# Minibinder variants against RimI

The target was ribosomal protein S18 acetylase RimI, from Pseudomonadota.

Target sequence: MPSIRPLRPADLPAVLAIQAANYPADLLEDHAFYANRLELAPEHCWAALDAEARLQGYLIAYPWDDGLPPVLGARLEQLPGAASTWFLHDCAVHPAAQGQGVAGRLYRHAKGQARRARLRQGRLVSLSNAIGYWQRHHYHPVPADAALEAKLAGYGAGACLMQRTLDTPDSDLAQNLQI

Starting binder: DERLRRYIAKHRQGYDNLARTRAKILRLGGREREEQLEILGAIAETLEYQARYSIAAYEEWRRRR

A model of the two together, with the target as the first chain:
């Protein structure tokens, strides 16, 4: 049974090791990126730990506006001032812990905090192989205009901005992480 | 075995990614290169520990079947 707590700077080497095992090279973000997001939104970044306090998985999210998603890997000086959107940037699970509900527990915990923070909408950029997973979490693709297409190009072929409401009750179905 | 192959493939991807990162870091100079190599070292040690954990988890799973 994983325990969930706020992500700490000391966790970042383990976060980056999990990232490296889960993503192809062109999607990797560096230590400075994760440190930046943790500094800006510590209340929205989470660690899942096993009984021996080893990192099983992590989740990076932050408040965002209704505009374009950030460029992949971009350092931010500040978060948008009038944020009503919960932007889920990244969630990944240690290979040996996949298929055990860790991502679902991280997601439910982080979504609960987003609701307590009164964020009314959730958004994420889904990679092509994860669209079905997020549809099961009630996300829907956002139609892309030219500006959004330009931003999504940095996320790789078939990347898709997806959104849902956070004010509406959803199914409490846990779903396995599918990478 | 399919479970073991999956663990190996994911951890191989991790090592390959760190090797690419190291190549980029070596093109930097001075203090920035040194700092980035220290961070990469911590990541690599953690990835090695995680790989050993994956194999131990597989061996435990296999014994129970």
């Amino acid at each position: 049974m994983p325990s969930i707590r706020p992500l700490r700077p000391a966790d970042l080497p383990a976060v980056l090791a999990i990232q490296a095992a889960n993503y192809p090279a062109d999607l990797l973000e560096d230590h400075a990126f994760y440190a930046n997001r943790l500094e800006l939104a510590p209340e929205h970044c989470w660690a899942a730990l096993d009984a021996e306090a080893r990192l099983q998985g992590y989740l990076i999210a932050y408040p965002w506006d209704d505009g374009l998603p950030p460029v992949l890997g971009a350092r931010l000086e500040q978060l948008p001032g009038a944020a009503s959107t919960w932007f889920l940037h990244d969630c990944a699970v240690h290979p040996a812990a996949q298929g055990q509900g860790v991502a679902g527990r991280l997601y439910r915990h982080a979504k609960g905090q987003a609701r307590r923070a009164r964020l009314r909408q959730g958004r994420l950029v889904s990679l092509s192989n994860a669209i079905g997973y997020w549809q099961r979490h009630h996300y829907h693709p956002v139609p892309a205009d030219a500006a959004l297409e330009a931003k999504l190009a940095g996320y790789g072929a078939g990347a898709c901005l997806m959104q849902r409401t956070l004010d509406t009750p959803d199914s409490d179905l846990a779903q396995n992480l599918q990478i | 075995d399919e479970r073991l192959r999956r663990y190996i493939a994911k951890h191989r991807q991790g090592y390959d990614n760190l090797a690419r990162t190291r190549a980029k870091i070596l093109r930097l100079g001075g203090r920035e290169r040194e700092e980035q190599l220290e961070i990469l070292g911590a990541i690599a040690e953690t990835l090695e520990y995680q790989a050993r954990y994956s194999i131990a988890a597989y061996e435990e799973w296999r014994r129970r079947r």

All structures and binding effects described here were computed, not measured.

## The face of helix 2

The first design carried T46A, at a binder threonine that rested against the target's Pro13, Ala14 and Ala17. Modelled in complex with RimI, it seemed a weaker binder than the starting sequence, which stayed on as the parent (the best design so far). The variant could not be placed reliably, so perhaps this background needed the threonine to seat helix 2.

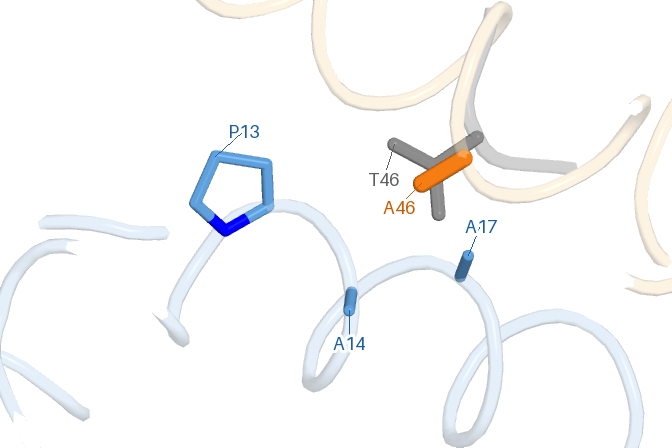
T46A, with the old side chain in gray, the new one in orange, and the target's Pro13, Ala14 and Ala17 in blue. Throughout, dashed lines are the polar contacts of just the one model drawn; a bond that most other predictions lack is treated as absent in the text.

Next came E48D, Y49E and A57S. The binder's Tyr49 had hydrogen-bonded to target Arg54, its Ala57 grazed target Ala96, and its Glu48 had no lasting partner. In simulations, this design was predicted to bind far more favorably, and it became the parent. Neither new acid held a steady contact and Ser57 remained marginal, but binder Gly14 gained a backbone-to-backbone hydrogen bond with target Ala20. An acid near the positive Arg54 may have helped, though no single mutation could be credited.

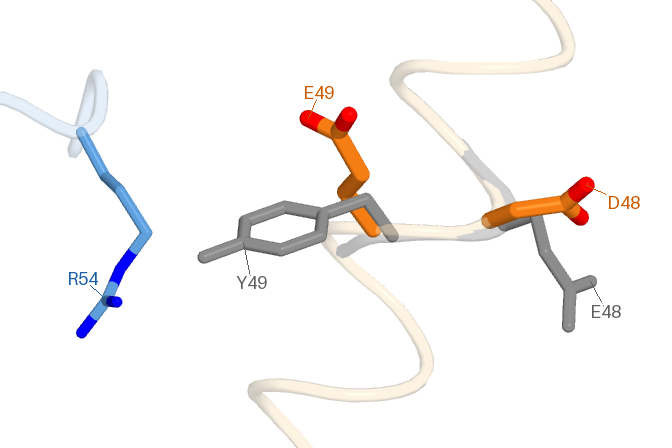
Y49E and E48D, shown with target Arg54.

K10Q, A42D and Y53I changed residues that touched, respectively, target Pro95, target Pro13, and the target's Arg54, His94 and Ala96. The modelled variant behaved as a severely compromised binder. Gln10 and Asp42 kept the old partners, while Ile53 no longer reached Ala96. Losing the broad aromatic ring or putting a charge against proline could each have been costly.

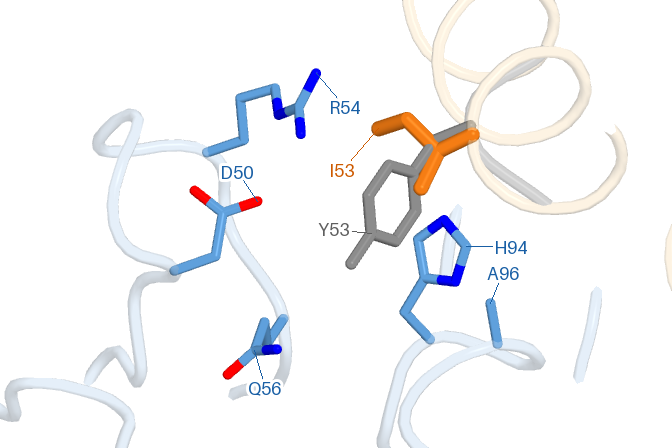
Y53I among target residues including Arg54, His94 and Ala96.

## Helix 1 beside the target's Pro95

Y7V shortened a binder side chain that lay on the target's Pro95 and Ala96. When it came to predicted binding, things stayed about where they were, and the parent was kept. Val7 only brushed Pro95, while binder Lys10 picked up target Gln98. Apparently the tyrosine ring was not essential.

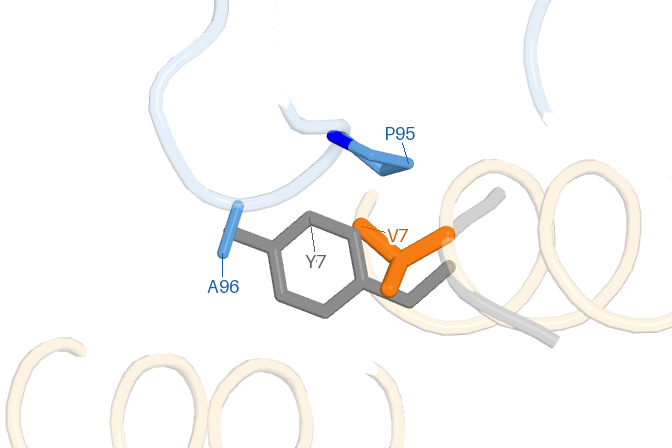
Y7V beside the target's Pro95 and Ala96.

Y7L replaced the same tyrosine with leucine. In the modelled complex it looked like a much stronger binder, and the mutation was carried forward. Leu7 touched target Pro95 and Ala96 just as tyrosine had, so the contacts alone did not explain the gain. Leucine plausibly fitted this small nonpolar patch better, having more reach than valine and less bulk than tyrosine.

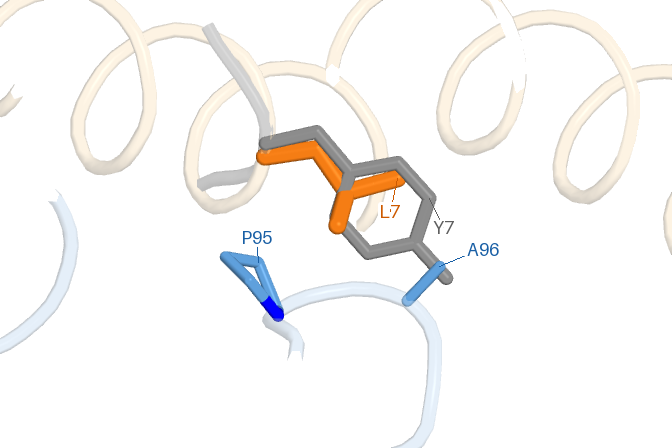
Y7L beside the target's Pro95 and Ala96.

## Helix 2 over the target's Pro13 to Ala17

T46A was then tried on the current parent, again trimming the threonine that met target Pro13, Ala14 and Ala17. The simulated complex was predicted to be more favorable, and this design became the parent. Ala46 touched only Ala14, and binder Gln50 lost its backbone hydrogen bond to target His94, so added contact was not the reason. Alanine's preference for helices may have paid off once other mutations secured the interface. The same mutation had opposite predicted effects in two backgrounds.

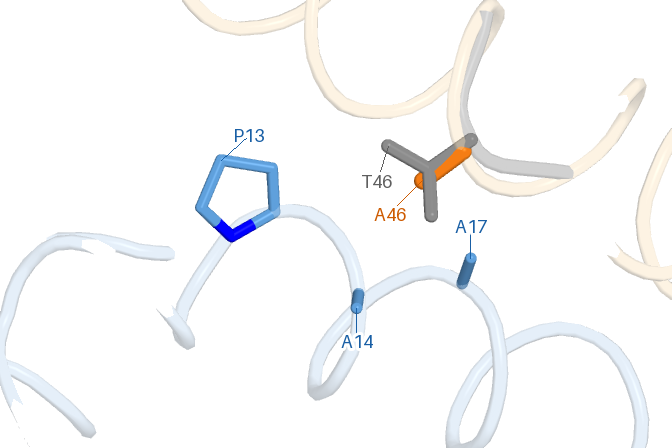
T46A with the target's Pro13, Ala14 and Ala17.

I43R put arginine in place of an isoleucine nestled against the target's Pro13, Leu16 and Ala17. The variant was predicted to behave as a badly compromised binder. Of those partners, Arg43 kept only Leu16, and new contacts from binder Asn17 to target Ala25 and binder Gln50 to target Ala17 did not compensate. A long, charged side chain probably suited this greasy patch poorly.

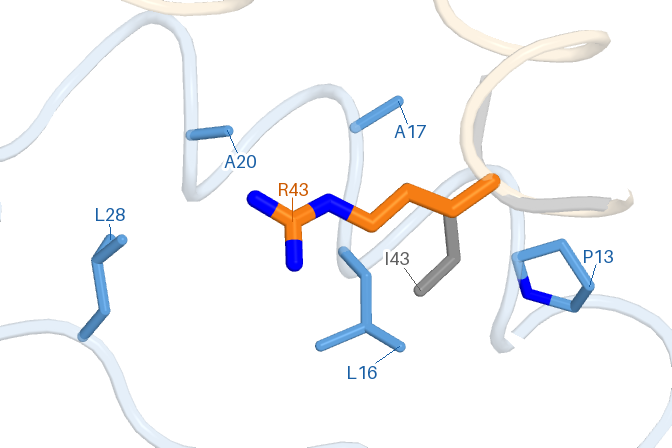
I43R with target Pro13, Leu16, Ala17, Ala20 and Leu28.

Another design combined Q13V, I43A and Y53R. In the parent, Gln13 hydrogen-bonded to the backbone of target Ala21, Ile43 covered that greasy patch, and Tyr53 lay across target Arg54, His94 and Ala96. For this trio, computed binding got far worse. No dependable pose emerged, so the blame could not be divided, though giving up a hydrogen-bonding amide and two packing groups at once was a likely cause.

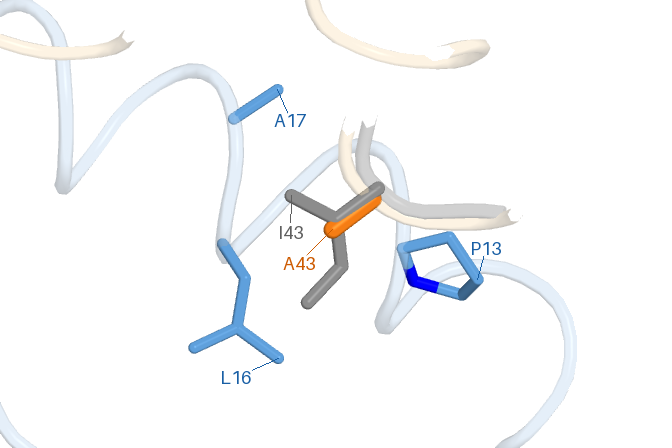
I43A, with the variant laid onto the parent's pose, near target Pro13, Leu16 and Ala17.

## Helix 1 along the target's Ala20 to Tyr23

Q13H exchanged the glutamine bonded to target Ala21 for histidine. Modelled with the target, it seemed little different as a binder and was not kept. His13 lay against target Ala21 and Tyr23 and hydrogen-bonded to the latter's backbone. Among other shifts, binder Gln50 regained its bond to target His94. One polar side chain could apparently stand in for another along this exposed backbone.

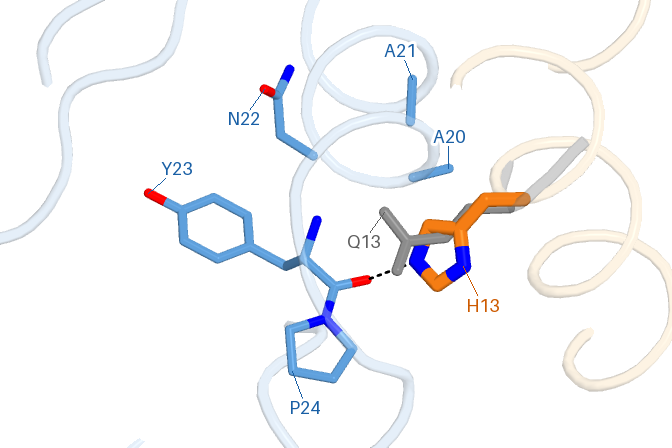
Q13H alongside the target's Ala20 through Pro24.

N17W replaced an asparagine that hydrogen-bonded to the backbone of target Ala20 and Tyr23 and touched target Leu28. In simulations, the variant was predicted to bind less favorably than the parent. Trp17 leaned on Ala20 and Leu28 without either bond. Binder Gln13 switched from target Ala21 to those vacated backbone sites, and binder Arg20 lost target Ala25. The large ring seemed a poor trade for a small, well-placed amide.

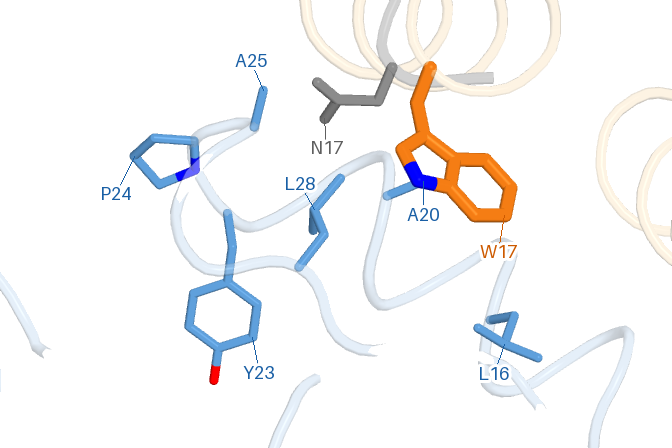
N17W with target residues including Ala20, Tyr23 and Leu28.

## Helix 2 from Ile43 to Ser54

E49W removed a glutamate that, in the current parent, formed a salt bridge with target Arg54. This variant behaved as a greatly compromised binder in the predictions. Its placement was too uncertain to read contacts from. Losing the charge pair and adding bulk were both plausible causes, consistent with the earlier gain in the design that included Y49E.

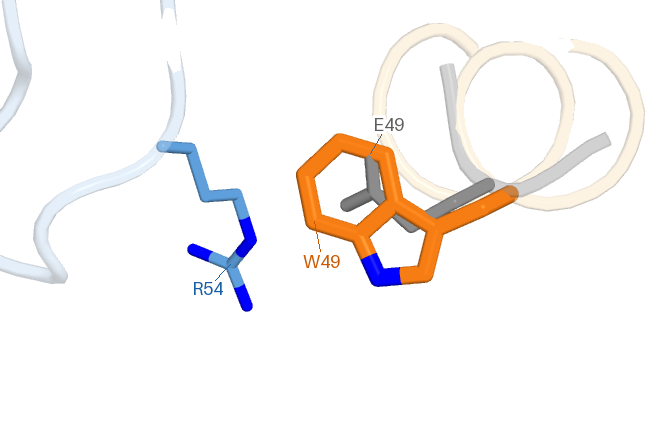
E49W, with the variant superimposed on the parent's pose, near target Arg54.

Q50M altered a glutamine that hydrogen-bonded to the backbone of target Ala14 and rested on target His94. Here, predicted binding stayed roughly where it was, and the parent was retained. Met50 spread over the target's Ala17, Ile18, His94 and Pro95. The wider nonpolar contact may have just repaid the lost hydrogen bond.

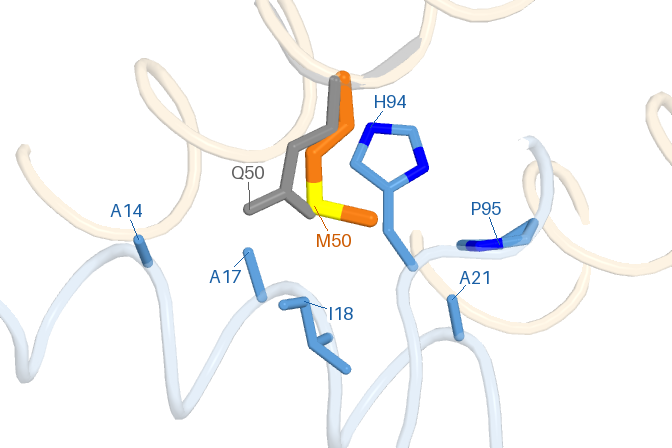
Q50M with target Ala14, Ala17, Ile18, Ala21, His94 and Pro95.

Q13V, L47I and S54L came together. Binder Gln13 had bonded to target Ala21, binder Leu47 sat on target Ala17, and binder Ser54 skimmed target His94, Pro95 and Ala96. The modelled variant appeared to be a far weaker binder. It had no trustworthy pose. Valine and isoleucine branch close to the backbone and suit helices less well, and Leu54 may have crowded the target. Q13V was never tried alone, so its share remained unknown.

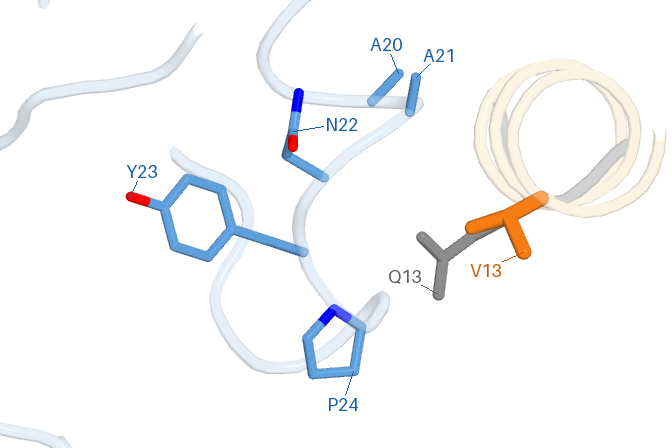
Q13V alongside the target's Ala20 through Pro24.

I43D put an acid where isoleucine had met target Pro13, Leu16 and Ala17. In the simulated complex, its predicted binding was far less favorable than the parent's. The binder adopted a different pose, with Asp43 hydrogen-bonding to the target backbone from Gln100 to Gly104. Since both charges fared badly at this position, the original patch most likely needed a hydrophobic partner, and new hydrogen bonds elsewhere were no substitute.

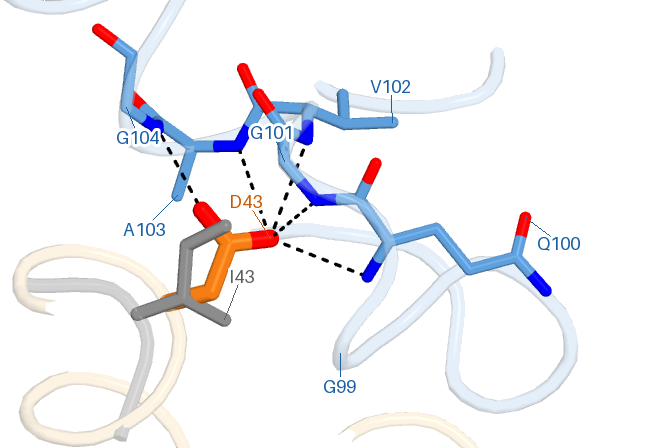
I43D, with the parent laid onto the new pose, beside target Gly99 through Gly104.

## The edges of the interface

R6V removed an arginine that hydrogen-bonded to target Gln98 and the backbone of target Pro95. The variant behaved as roughly the parent's equal in the predictions and was not adopted. Val6 made no lasting contact, while binder Lys10 settled against Gln98. Hydrogen bonds at an edge compete with water, which may be why these were dispensable.

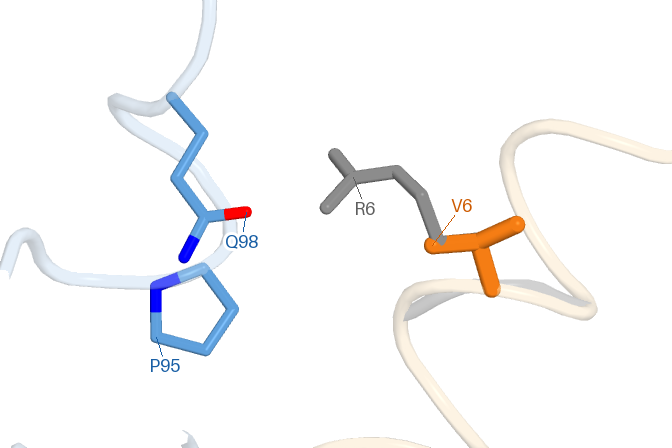
R6V near the target's Pro95 and Gln98.

K10M swapped a lysine lying on target Pro95 for an uncharged chain of similar length. As for expected binding, it hardly moved, so the parent stood. Met10 kept Pro95 and added target Asn22 and Gln98. The lysine's charge was probably unimportant, and extra contacts again brought no clear benefit.

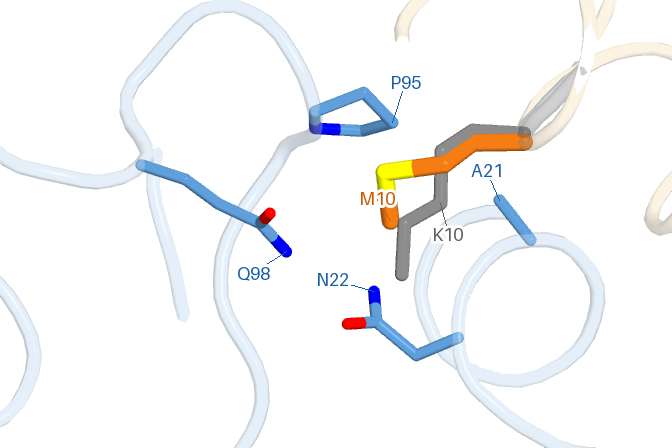
K10M with target Ala21, Asn22, Pro95 and Gln98.

R6E, R20M and I39H changed the arginine bonded to target Pro95 and Gln98, an arginine resting on target Ala25, and an isoleucine against target His31. Modelled on RimI, the design seemed a weaker binder. Met20 and His39 kept their partners, but Glu6 had none. Binder Ile43 also lost target Pro13, and binder Glu49 lost its salt bridge to target Arg54. Those indirect losses may have mattered, though they could not be traced to one mutation.

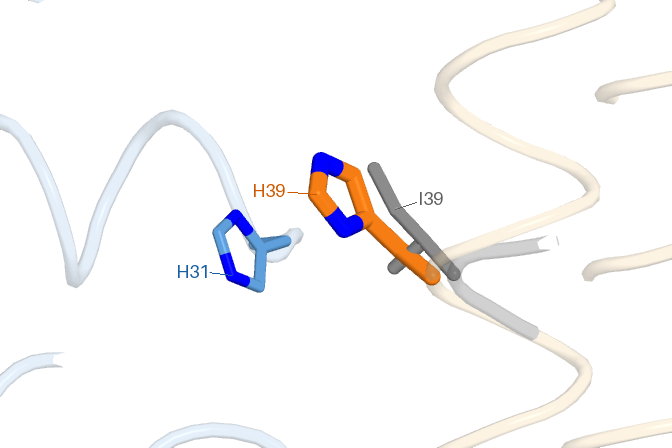
I39H next to target His31.

H11S, R20L and I39K replaced residues touching the target's Pro95, Ala25 and His31, respectively. From the simulations, this variant was expected to bind less favorably than the parent. Ser11 lost steady contact, Leu20 only grazed Ala25, and Lys39 stayed on His31. Further in, binder Ile43 lost target Ala17, and binder Ala46 shifted from target Ala14 to Pro13. Together, the mutations may have unsettled the central packing.

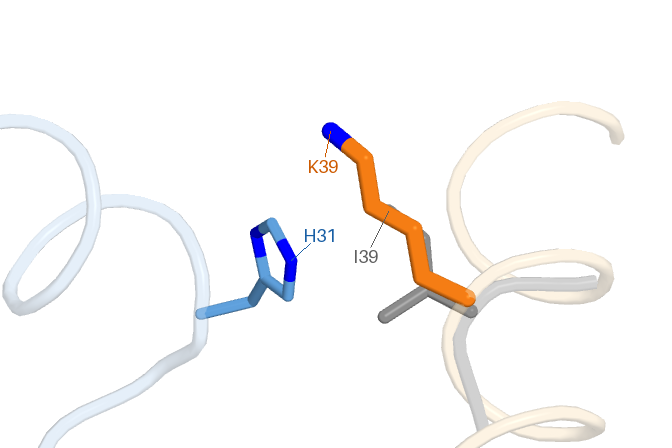
I39K next to target His31.

## The whole interface

The best design overall carried Y7L, T46A, E48D, Y49E and A57S. It had a confidently modelled interface and was predicted to bind far better than the start.

Final binder: DERLRRLIAKHRQGYDNLARTRAKILRLGGREREEQLEILGAIAEALDEQARYSIASYEEWRRRR

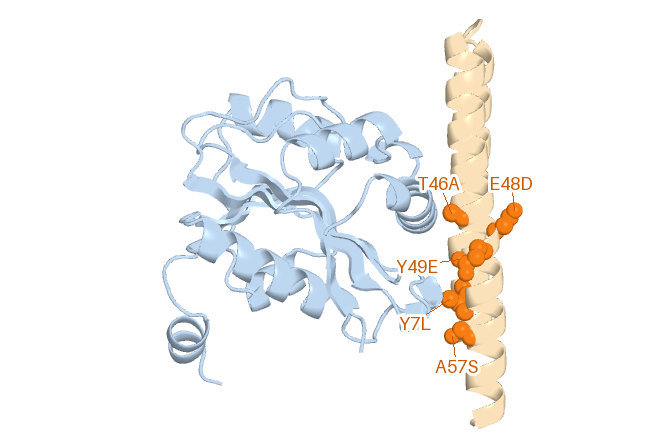
The whole final complex, with the target in pale blue, the binder in pale orange, and side chains that differ from the start as orange spheres.

The predictions favored aliphatic side chains on the target's small nonpolar patches: binder Ile43 on Pro13, Leu16 and Ala17, and binder Leu7 on Pro95 and Ala96. Along the target backbone from Ala20 to Tyr23, they favored hydrogen bonding, with asparagine at binder position 17 and glutamine or histidine at 13. Binder Glu49 appeared to suit target Arg54, while alanine at binder position 46 helped only after the other retained mutations were in place.

Binder positions 6, 10 and 50 each tolerated the nonpolar replacement tried singly there. The binder's Arg20, Ile39, Leu47 and Tyr53 were changed only in combinations that lost ground, so keeping them was the cautious reading. The changes to avoid, according to the predictions, were a charge of either sign at binder position 43 and tryptophan in place of the polar contacts at 17 or 49.